Researcher: A tyrosine, with an aromatic ring for packing and a hydroxyl for hydrogen bonding, sits on a helix near the start of our target, a NifU family protein from Fructobacillus.

The target sequence is: MTNANLDNLYRQVLIDYAKNPHNYQKPLPADAVQVEKYNPSCGDIIQIKAQVVADTIEDISFDGNGCAISMAAASMLTDLLRGETLAGAKELLEKFSAMLVTDEEADPALGELALMQGVRKFPTRMKCATLASHATLAVINQVEEEQ

The starting minibinder is: NSPAERAARDERAVAAMMLLHEYKQRKYRGELSPGEEAEYRRTLTEGLAAIRDHPDYEIIAGILRRP

In silico complex, binder last:
């Protein structure tokens, strides 16, 4: 796929999620685990909250304040991971990281999140793209430590 | 595989992925009737079939099939 066509699609998806984020500020039960991560390069803050029952992410939401890239990544990631097991979610987070930091093609299991591949051209934006994934991994690790 | 044929193939792929994104956003907001959802699903299936020869087919198909 040409870089120009994919870049245009990527930008439109980012704009749409910036205007209408998914799972943003969605209330979860008081016992949901939450972790906040901060990107000092751009000032973005993303908090991930997850309700985990029997090793399944029953619901997941995010809050925070961020650029279009951070908001879109959080929106798509929370949609992707809702309903996944903790192990399945970790596999998807690993595939997302590999897509961003290597020259490998995106794994089809990433679905729409694969569009974030466009950020590889802008290394200074990489931290914006990974902020939600780092927060989500921290949530998963915290849940696993409490088991 | 002229430049024009490659550009047309890429344009169809981008159009299919934009249609999927529109479908997901409207579905998320609860804006779709059953008839509208059926039309989106049919059009996306046709769009996927139309790009089967795309070099990035497996990635695009993954995007289009992922619920």
């Amino acid at each position: 796929m040409t870089n120009a066509n994919l870049d245009n699609l990527y930008r439109q998806v980012l704009i749409d999620y910036a205007k209408n984020p998914h799972n943003y500020q969605k209330p979860l039960p008081a016992d949901a685990v939450q972790v906040e991560k901060y990107n000092p390069s751009c000032g973005d803050i993303i908090q991930i909250k997850a309700q985990v029952v029997a090793d399944t992410i029953e619901d997941i939401s995010f809050d925070g304040n961020g650029c279009a890239i951070s908001m879109a990544a959080a929106s798509m990631l929370t949609d992707l991971l809702r309903g996944e097991t903790l192990a399945g979610a970790k596999e998807l987070l690993e595939k997302f990281s590999a897509m961003l930091v290597t020259d490998e093609e995106a794994d089809p299991a990433l679905g729409e999140l694969a569009l974030m591949q466009g950020v590889r051209k802008f290394p200074t934006r990489m931290k914006c793209a990974t902020l939600a994934s780092h927060a989500t991994l921290a949530v998963i690790n915290q849940v696993e430590e409490e088991q | 595989n002229s430049p024009a044929e490659r550009a047309a193939r890429d344009e169809r792929a981008v159009a299919a992925m934009m249609l999927l994104h529109e479908y997901k956003q409207r579905k998320y907001r609860g804006e779709l009737s059953p008839g509208e959802e059926a039309e989106y699903r049919r059009t996306l299936t046709e769009g996927l079939a139309a790009i089967r020869d795309h070099p990035d087919y497996e990635i695009i198909a993954g995007i289009l099939r992922r619920p």

Modeller: Every structure and outcome here reflects a computed view of the interface rather than a laboratory measurement. The starting binder has no reliable placement on the target.

Researcher: True or false: M17->E + Y28->E, in the binder's first helix, would favor binding.

Modeller: False; the pair is predicted to disfavor it. Two largely hydrophobic side chains become acidic, but neither design docks convincingly, so contacts cannot explain the decline. The starting design remains the current lead.

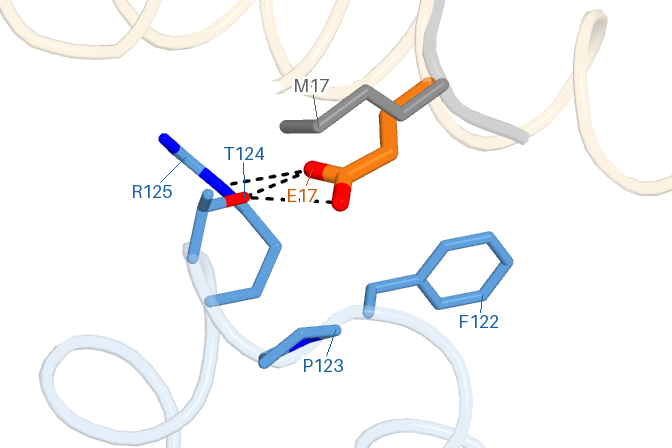
M17->E near target F122, P123, T124 and R125, with the old binder laid onto the new pose (old side chain gray, new orange, target residues blue). Each close-up shows one of several predicted models, with close polar atoms joined by dashes; the text follows the consensus of the predictions, so the two can differ.

Researcher: In which direction does P67->A, at the binder's tail, push binding?

Modeller: Upward, in the prediction. A credible pose appears, although A67 makes no lasting target contact, so the benefit may be indirect. This candidate becomes the current lead.

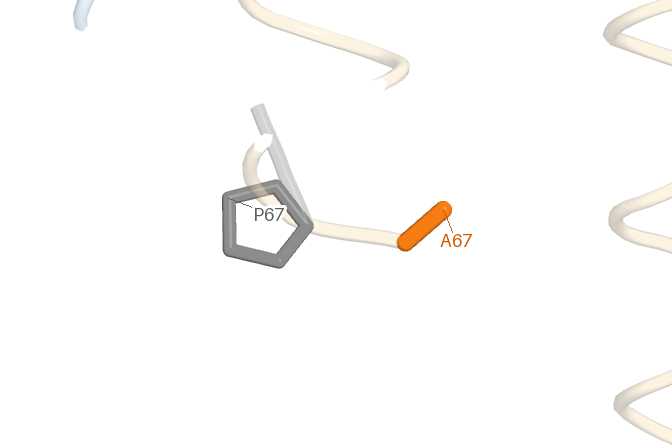
P67->A, with no target residue close enough to draw.

Researcher: Does K24->V, in the first helix, improve binding?

Modeller: No, predicted binding worsens. The lysine rests against target E112 and forms a salt bridge with it. Valine is short and uncharged, which probably explains why the pose becomes uncertain.

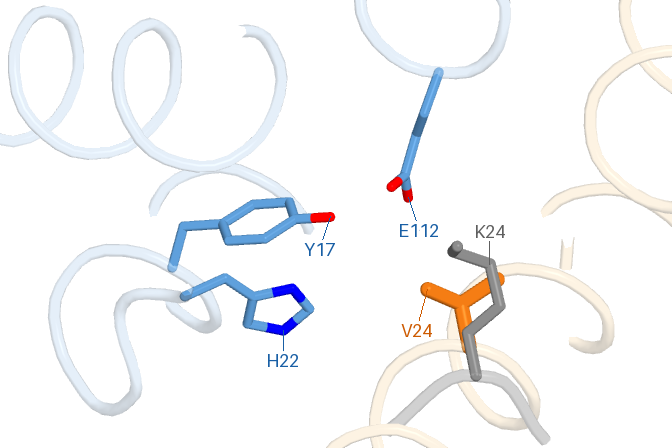
K24->V with target Y17, H22 and E112.

Researcher: Rate D56->H, in a binder loop, as positive, negative or null for affinity.

Modeller: Null, most likely, as modelled. The aspartate hydrogen bonds to target Y10, while histidine finds no steady partner. The contacts don't explain why that loss is tolerated. D56 stays.

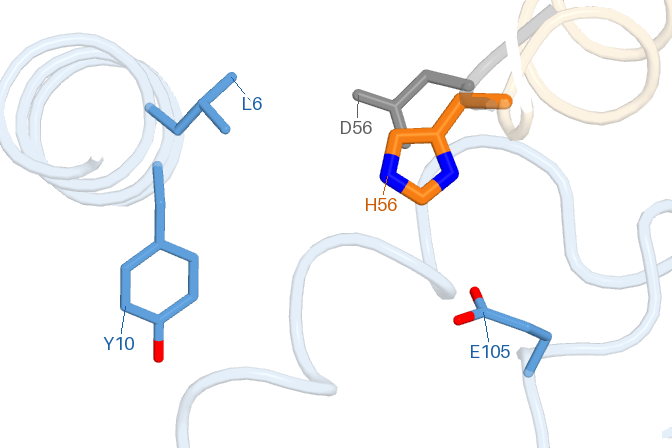
D56->H with target L6, Y10 and E105.

Researcher: Is A50->V, in the second helix, bad news for binding?

Modeller: Neither good nor bad, by the prediction. Neither side chain consistently reaches the target. Binder Q25 gains a hydrogen bond to target D16 without evident benefit, and the current lead stands.

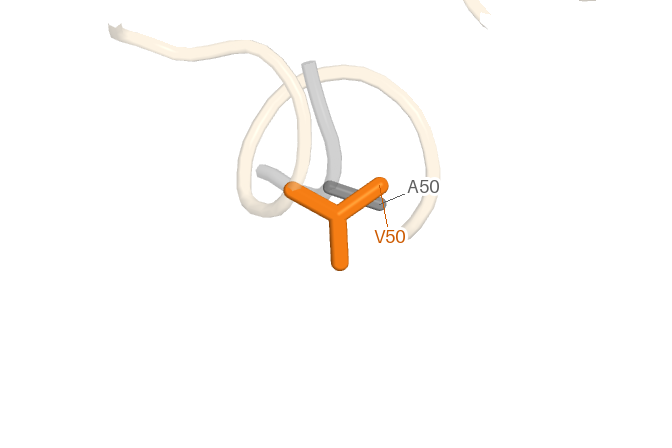
A50->V, with no target residue within drawing range.

Researcher: True or false: V14->I + A15->P, in the first helix, would favor binding.

Modeller: True, and the predicted gain is large. Binder V14 lies against target L6 and L9; the larger isoleucine also reaches N5. Binder D10 now packs against target L6, and binder D56 against target Y10. Position 15 has no steady contact either way, though proline could reshape the helix. Fuller hydrophobic packing is a plausible cause, but neither replacement can take sole credit. Both carry forward.

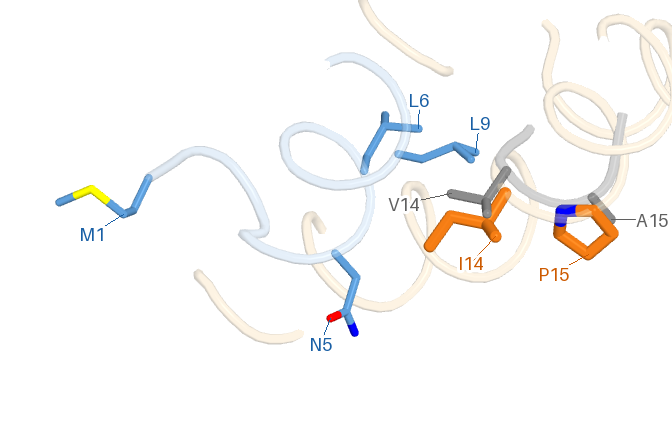
V14->I + A15->P with target M1, N5, L6 and L9.

Researcher: Which way does D10->Q, in the same helix, push binding?

Modeller: Sharply downward, as computed. The aspartate sits against target L6, and with glutamine the binder has no dependable placement. The shorter side chain or its charge may matter here.

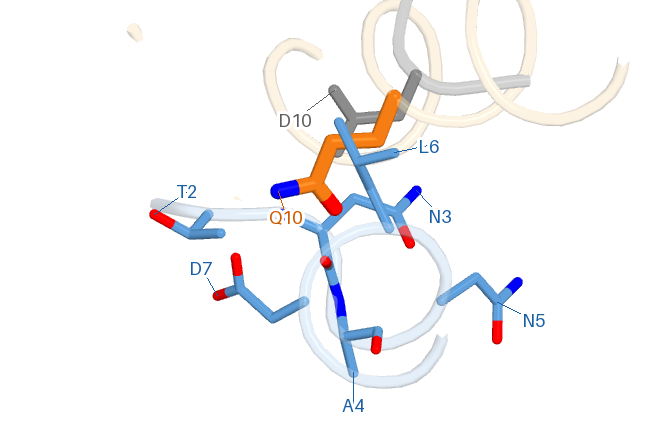
D10->Q laid onto the earlier pose, with target residues T2 through D7.

Researcher: Does A7->R + E58->H, in the first and third helices, improve binding?

Modeller: No, it is predicted to be roughly neutral. Binder position 7 grazes target T2 instead of N3, while position 58 trades packing against target P108 for a hydrogen bond to the backbone of A106. These look like peripheral exchanges, and neither is kept.

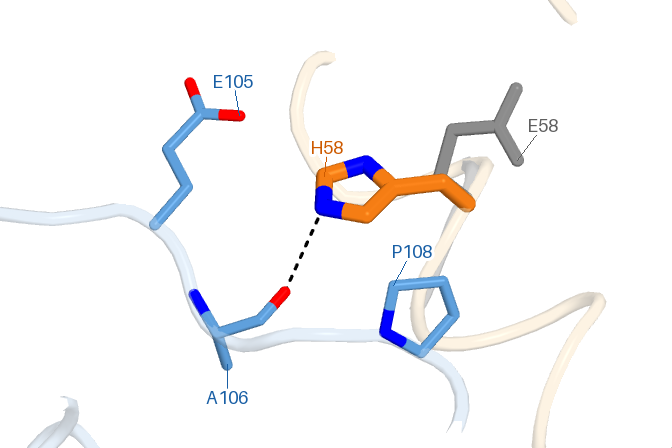
E58->H with target E105, A106 and P108.

Researcher: Is the loop replacement D56->R positive, negative or null for affinity?

Modeller: Strongly negative, in the prediction. Arginine forms a salt bridge with target E105 but gives up the hydrogen bond and packing with target Y10. Binder Q25 moves from target Y17 toward D16 and H22, and binder I63 loses target L115. The new charge pair apparently cannot compensate.

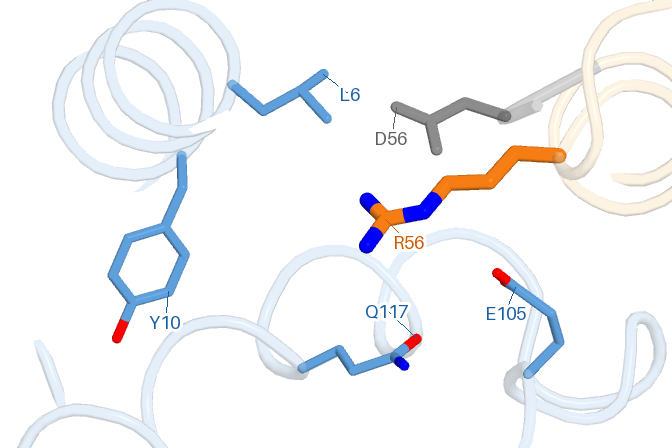
D56->R with target L6, Y10, E105 and Q117.

Researcher: Is D56->A bad news for binding?

Modeller: Yes, very bad news for predicted binding. Alanine loses target Y10 and the pose shifts: binder M17 leaves target L9 and Y10, and binder K24 stops packing against target E112, though other contacts form. Since histidine is tolerated in an earlier lead, the aspartate may matter more once it also packs against the tyrosine.

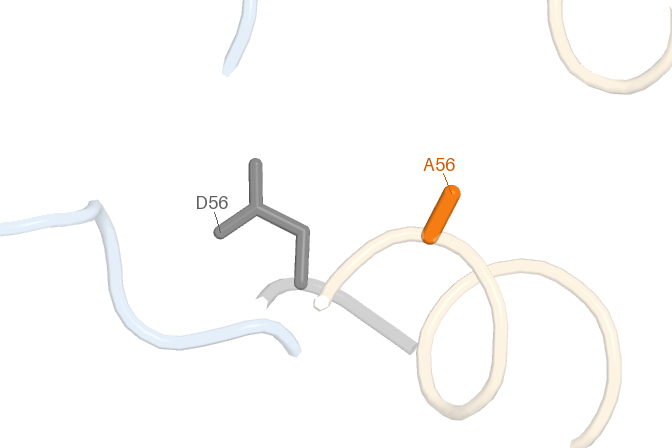
D56->A, with the old binder laid onto the new pose and no target residue near enough to draw.

Researcher: True or false: R6->D, early in the first helix, would favor binding.

Modeller: False; it is expected to disfavor it. Arginine has no stable contact, and aspartate only brushes target M1. Binder I14 loses its packing against target L9, suggesting an indirect cost.

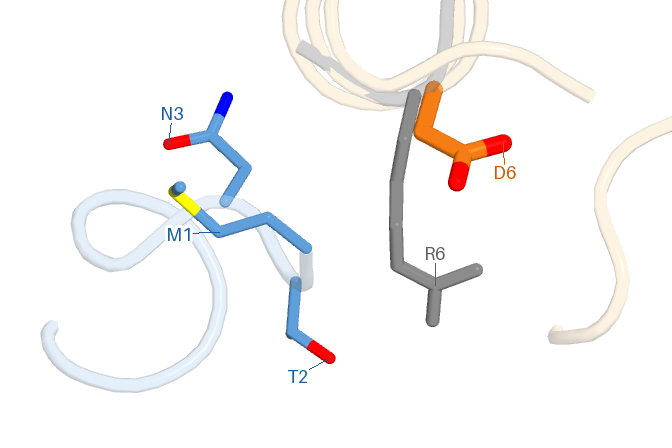
R6->D with target M1, T2 and N3.

Researcher: In which direction does Y28->G, late in that helix, push binding?

Modeller: Steeply downward, as modelled. The tyrosine leans on target H22 and hydrogen bonds to the backbone of target N23. Glycine offers neither ring nor hydroxyl and may loosen the helix; no trustworthy pose remains.

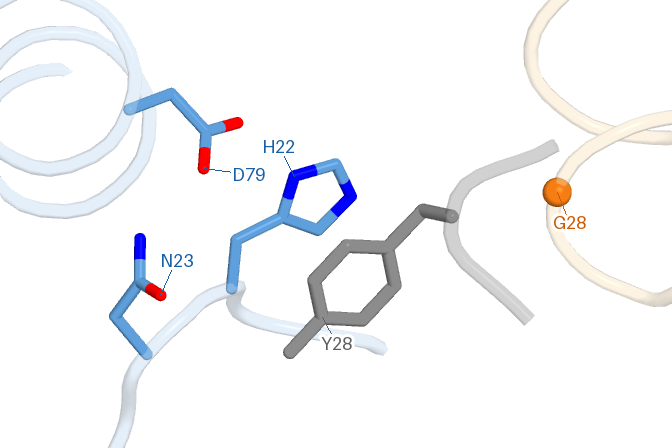
Y28->G with target H22, N23 and D79.

Researcher: Does R6->L + I63->H, in the first and third helices, improve binding?

Modeller: No, predicted binding is far worse, and the docking becomes uncertain. Binder R6 has no steady partner, whereas I63 nestles against target G111, E112 and L115. A polar ring probably fits there poorly, though the two effects cannot be separated.

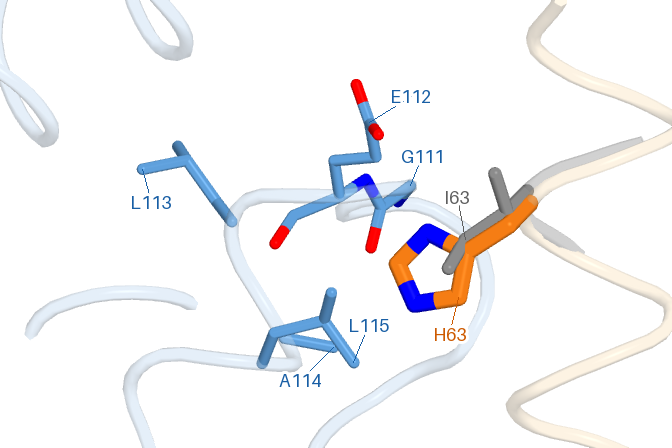
I63->H laid onto the earlier pose, with target residues G111 through L115.

Researcher: Rate I14->T, in the first helix, for affinity.

Modeller: Negative, by a wide predicted margin. Threonine keeps target L9 but loses N5 and L6, while binder Q25 and R66 change partners. A smaller, polar side chain seems ill suited to covering those leucines.

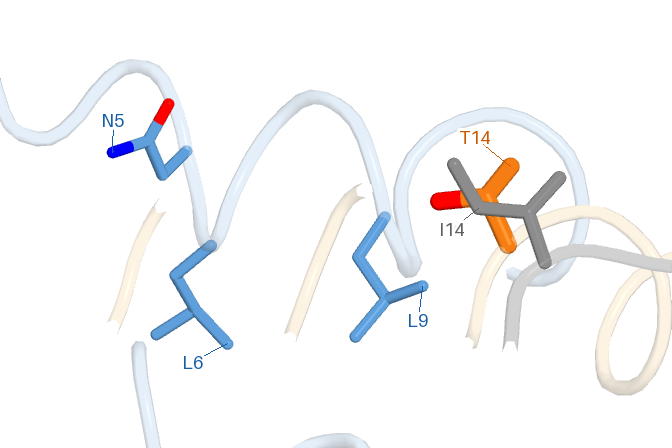
I14->T with target N5, L6 and L9.

Researcher: Is R66->L, in the third helix, bad news for binding?

Modeller: No, the prediction makes it good news. Arginine packs against target L80, forms a salt bridge with E84 and hydrogen bonds to the backbone of A109. Leucine only skims target L80 and P108 through G111. That largely nonpolar patch may prefer it, though such light contacts hardly explain the gain. This candidate becomes the current lead.

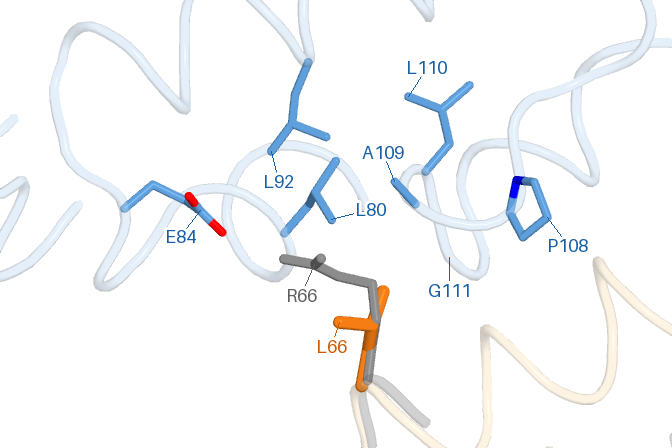
R66->L with target L80, E84, L92 and P108 through G111.

Researcher: True or false: Q25->I, in the first helix, would favor binding.

Modeller: False; modelled binding falls steeply. Glutamine hydrogen bonds to target Y17 and H22 and packs against that tyrosine. Isoleucine holds no steady contact, and binder H21 also loses target Y17. The amide probably helps organize this patch.

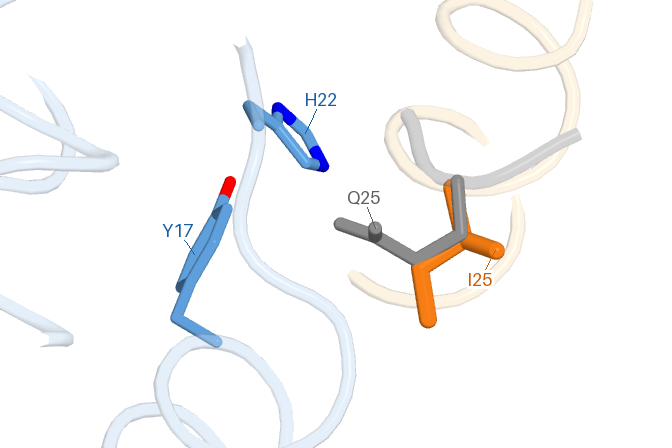
Q25->I with target Y17 and H22.

Researcher: Which way does A13->V + Y28->D, both in the first helix, push binding?

Modeller: Far downward, as predicted, leaving no reliable pose. Binder A13 only grazes target L6, while binder Y28 engages target H22 and N23. Losing the ring is a likely cause, given the glycine candidate, but valine may contribute.

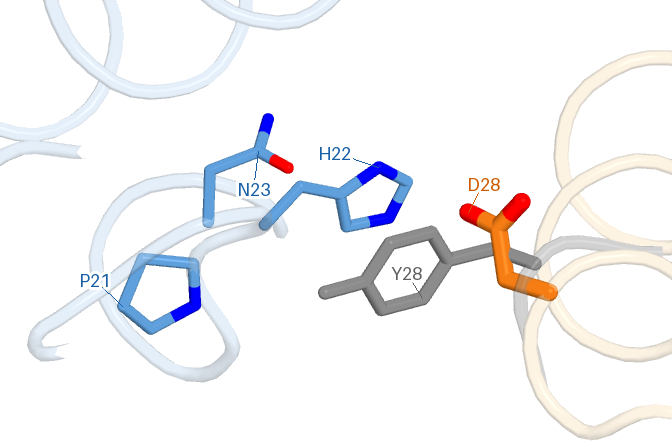
Y28->D laid onto the earlier pose, with target P21, H22 and N23.

Researcher: Which design comes out best overall?

Modeller: The one carrying V14->I + A15->P + R66->L + P67->A. Its interface is confidently modelled, and its predicted binding is far better than the start's.

Its sequence is: NSPAERAARDERAIPAMMLLHEYKQRKYRGELSPGEEAEYRRTLTEGLAAIRDHPDYEIIAGILRLA

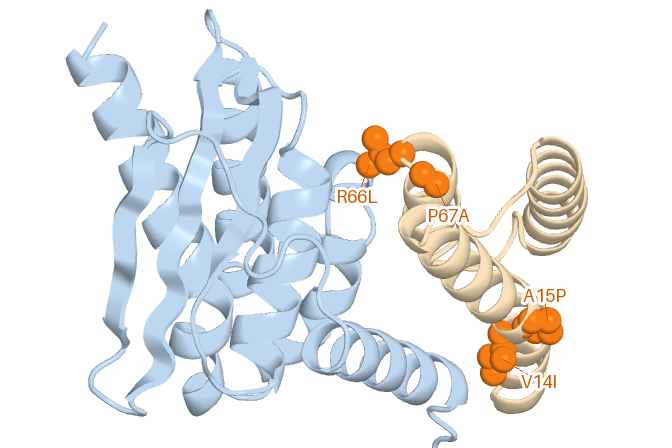
The final complex, with the target pale blue, the binder pale orange and side chains that differ from the start as orange spheres.

Researcher: What does this target want from a binder?

Modeller: The predictions favor a first helix that begins with packing: binder I14, M17 and M18 supply hydrophobic bulk around target L9, and binder D10 sits against target L6. Further along, they favor hydrogen bonding side chains and rings, with binder H21, Q25 and Y28 meeting target D16, Y17, H22 and N23, and a positive K24 opposite target E112.

Beyond that helix, they favor binder D56 against target Y10, nonpolar I59 and I63 against target A114 and L115, and leucine over arginine at binder position 66. Binder A67 helps without steady contact.

They argue against a small polar residue at binder position 14, glutamine at 10, aspartate at 6, branched hydrophobics at 24 or 25, losing the ring at 28, and arginine or alanine at 56. A new salt bridge is no assurance of better predicted binding when it costs established packing.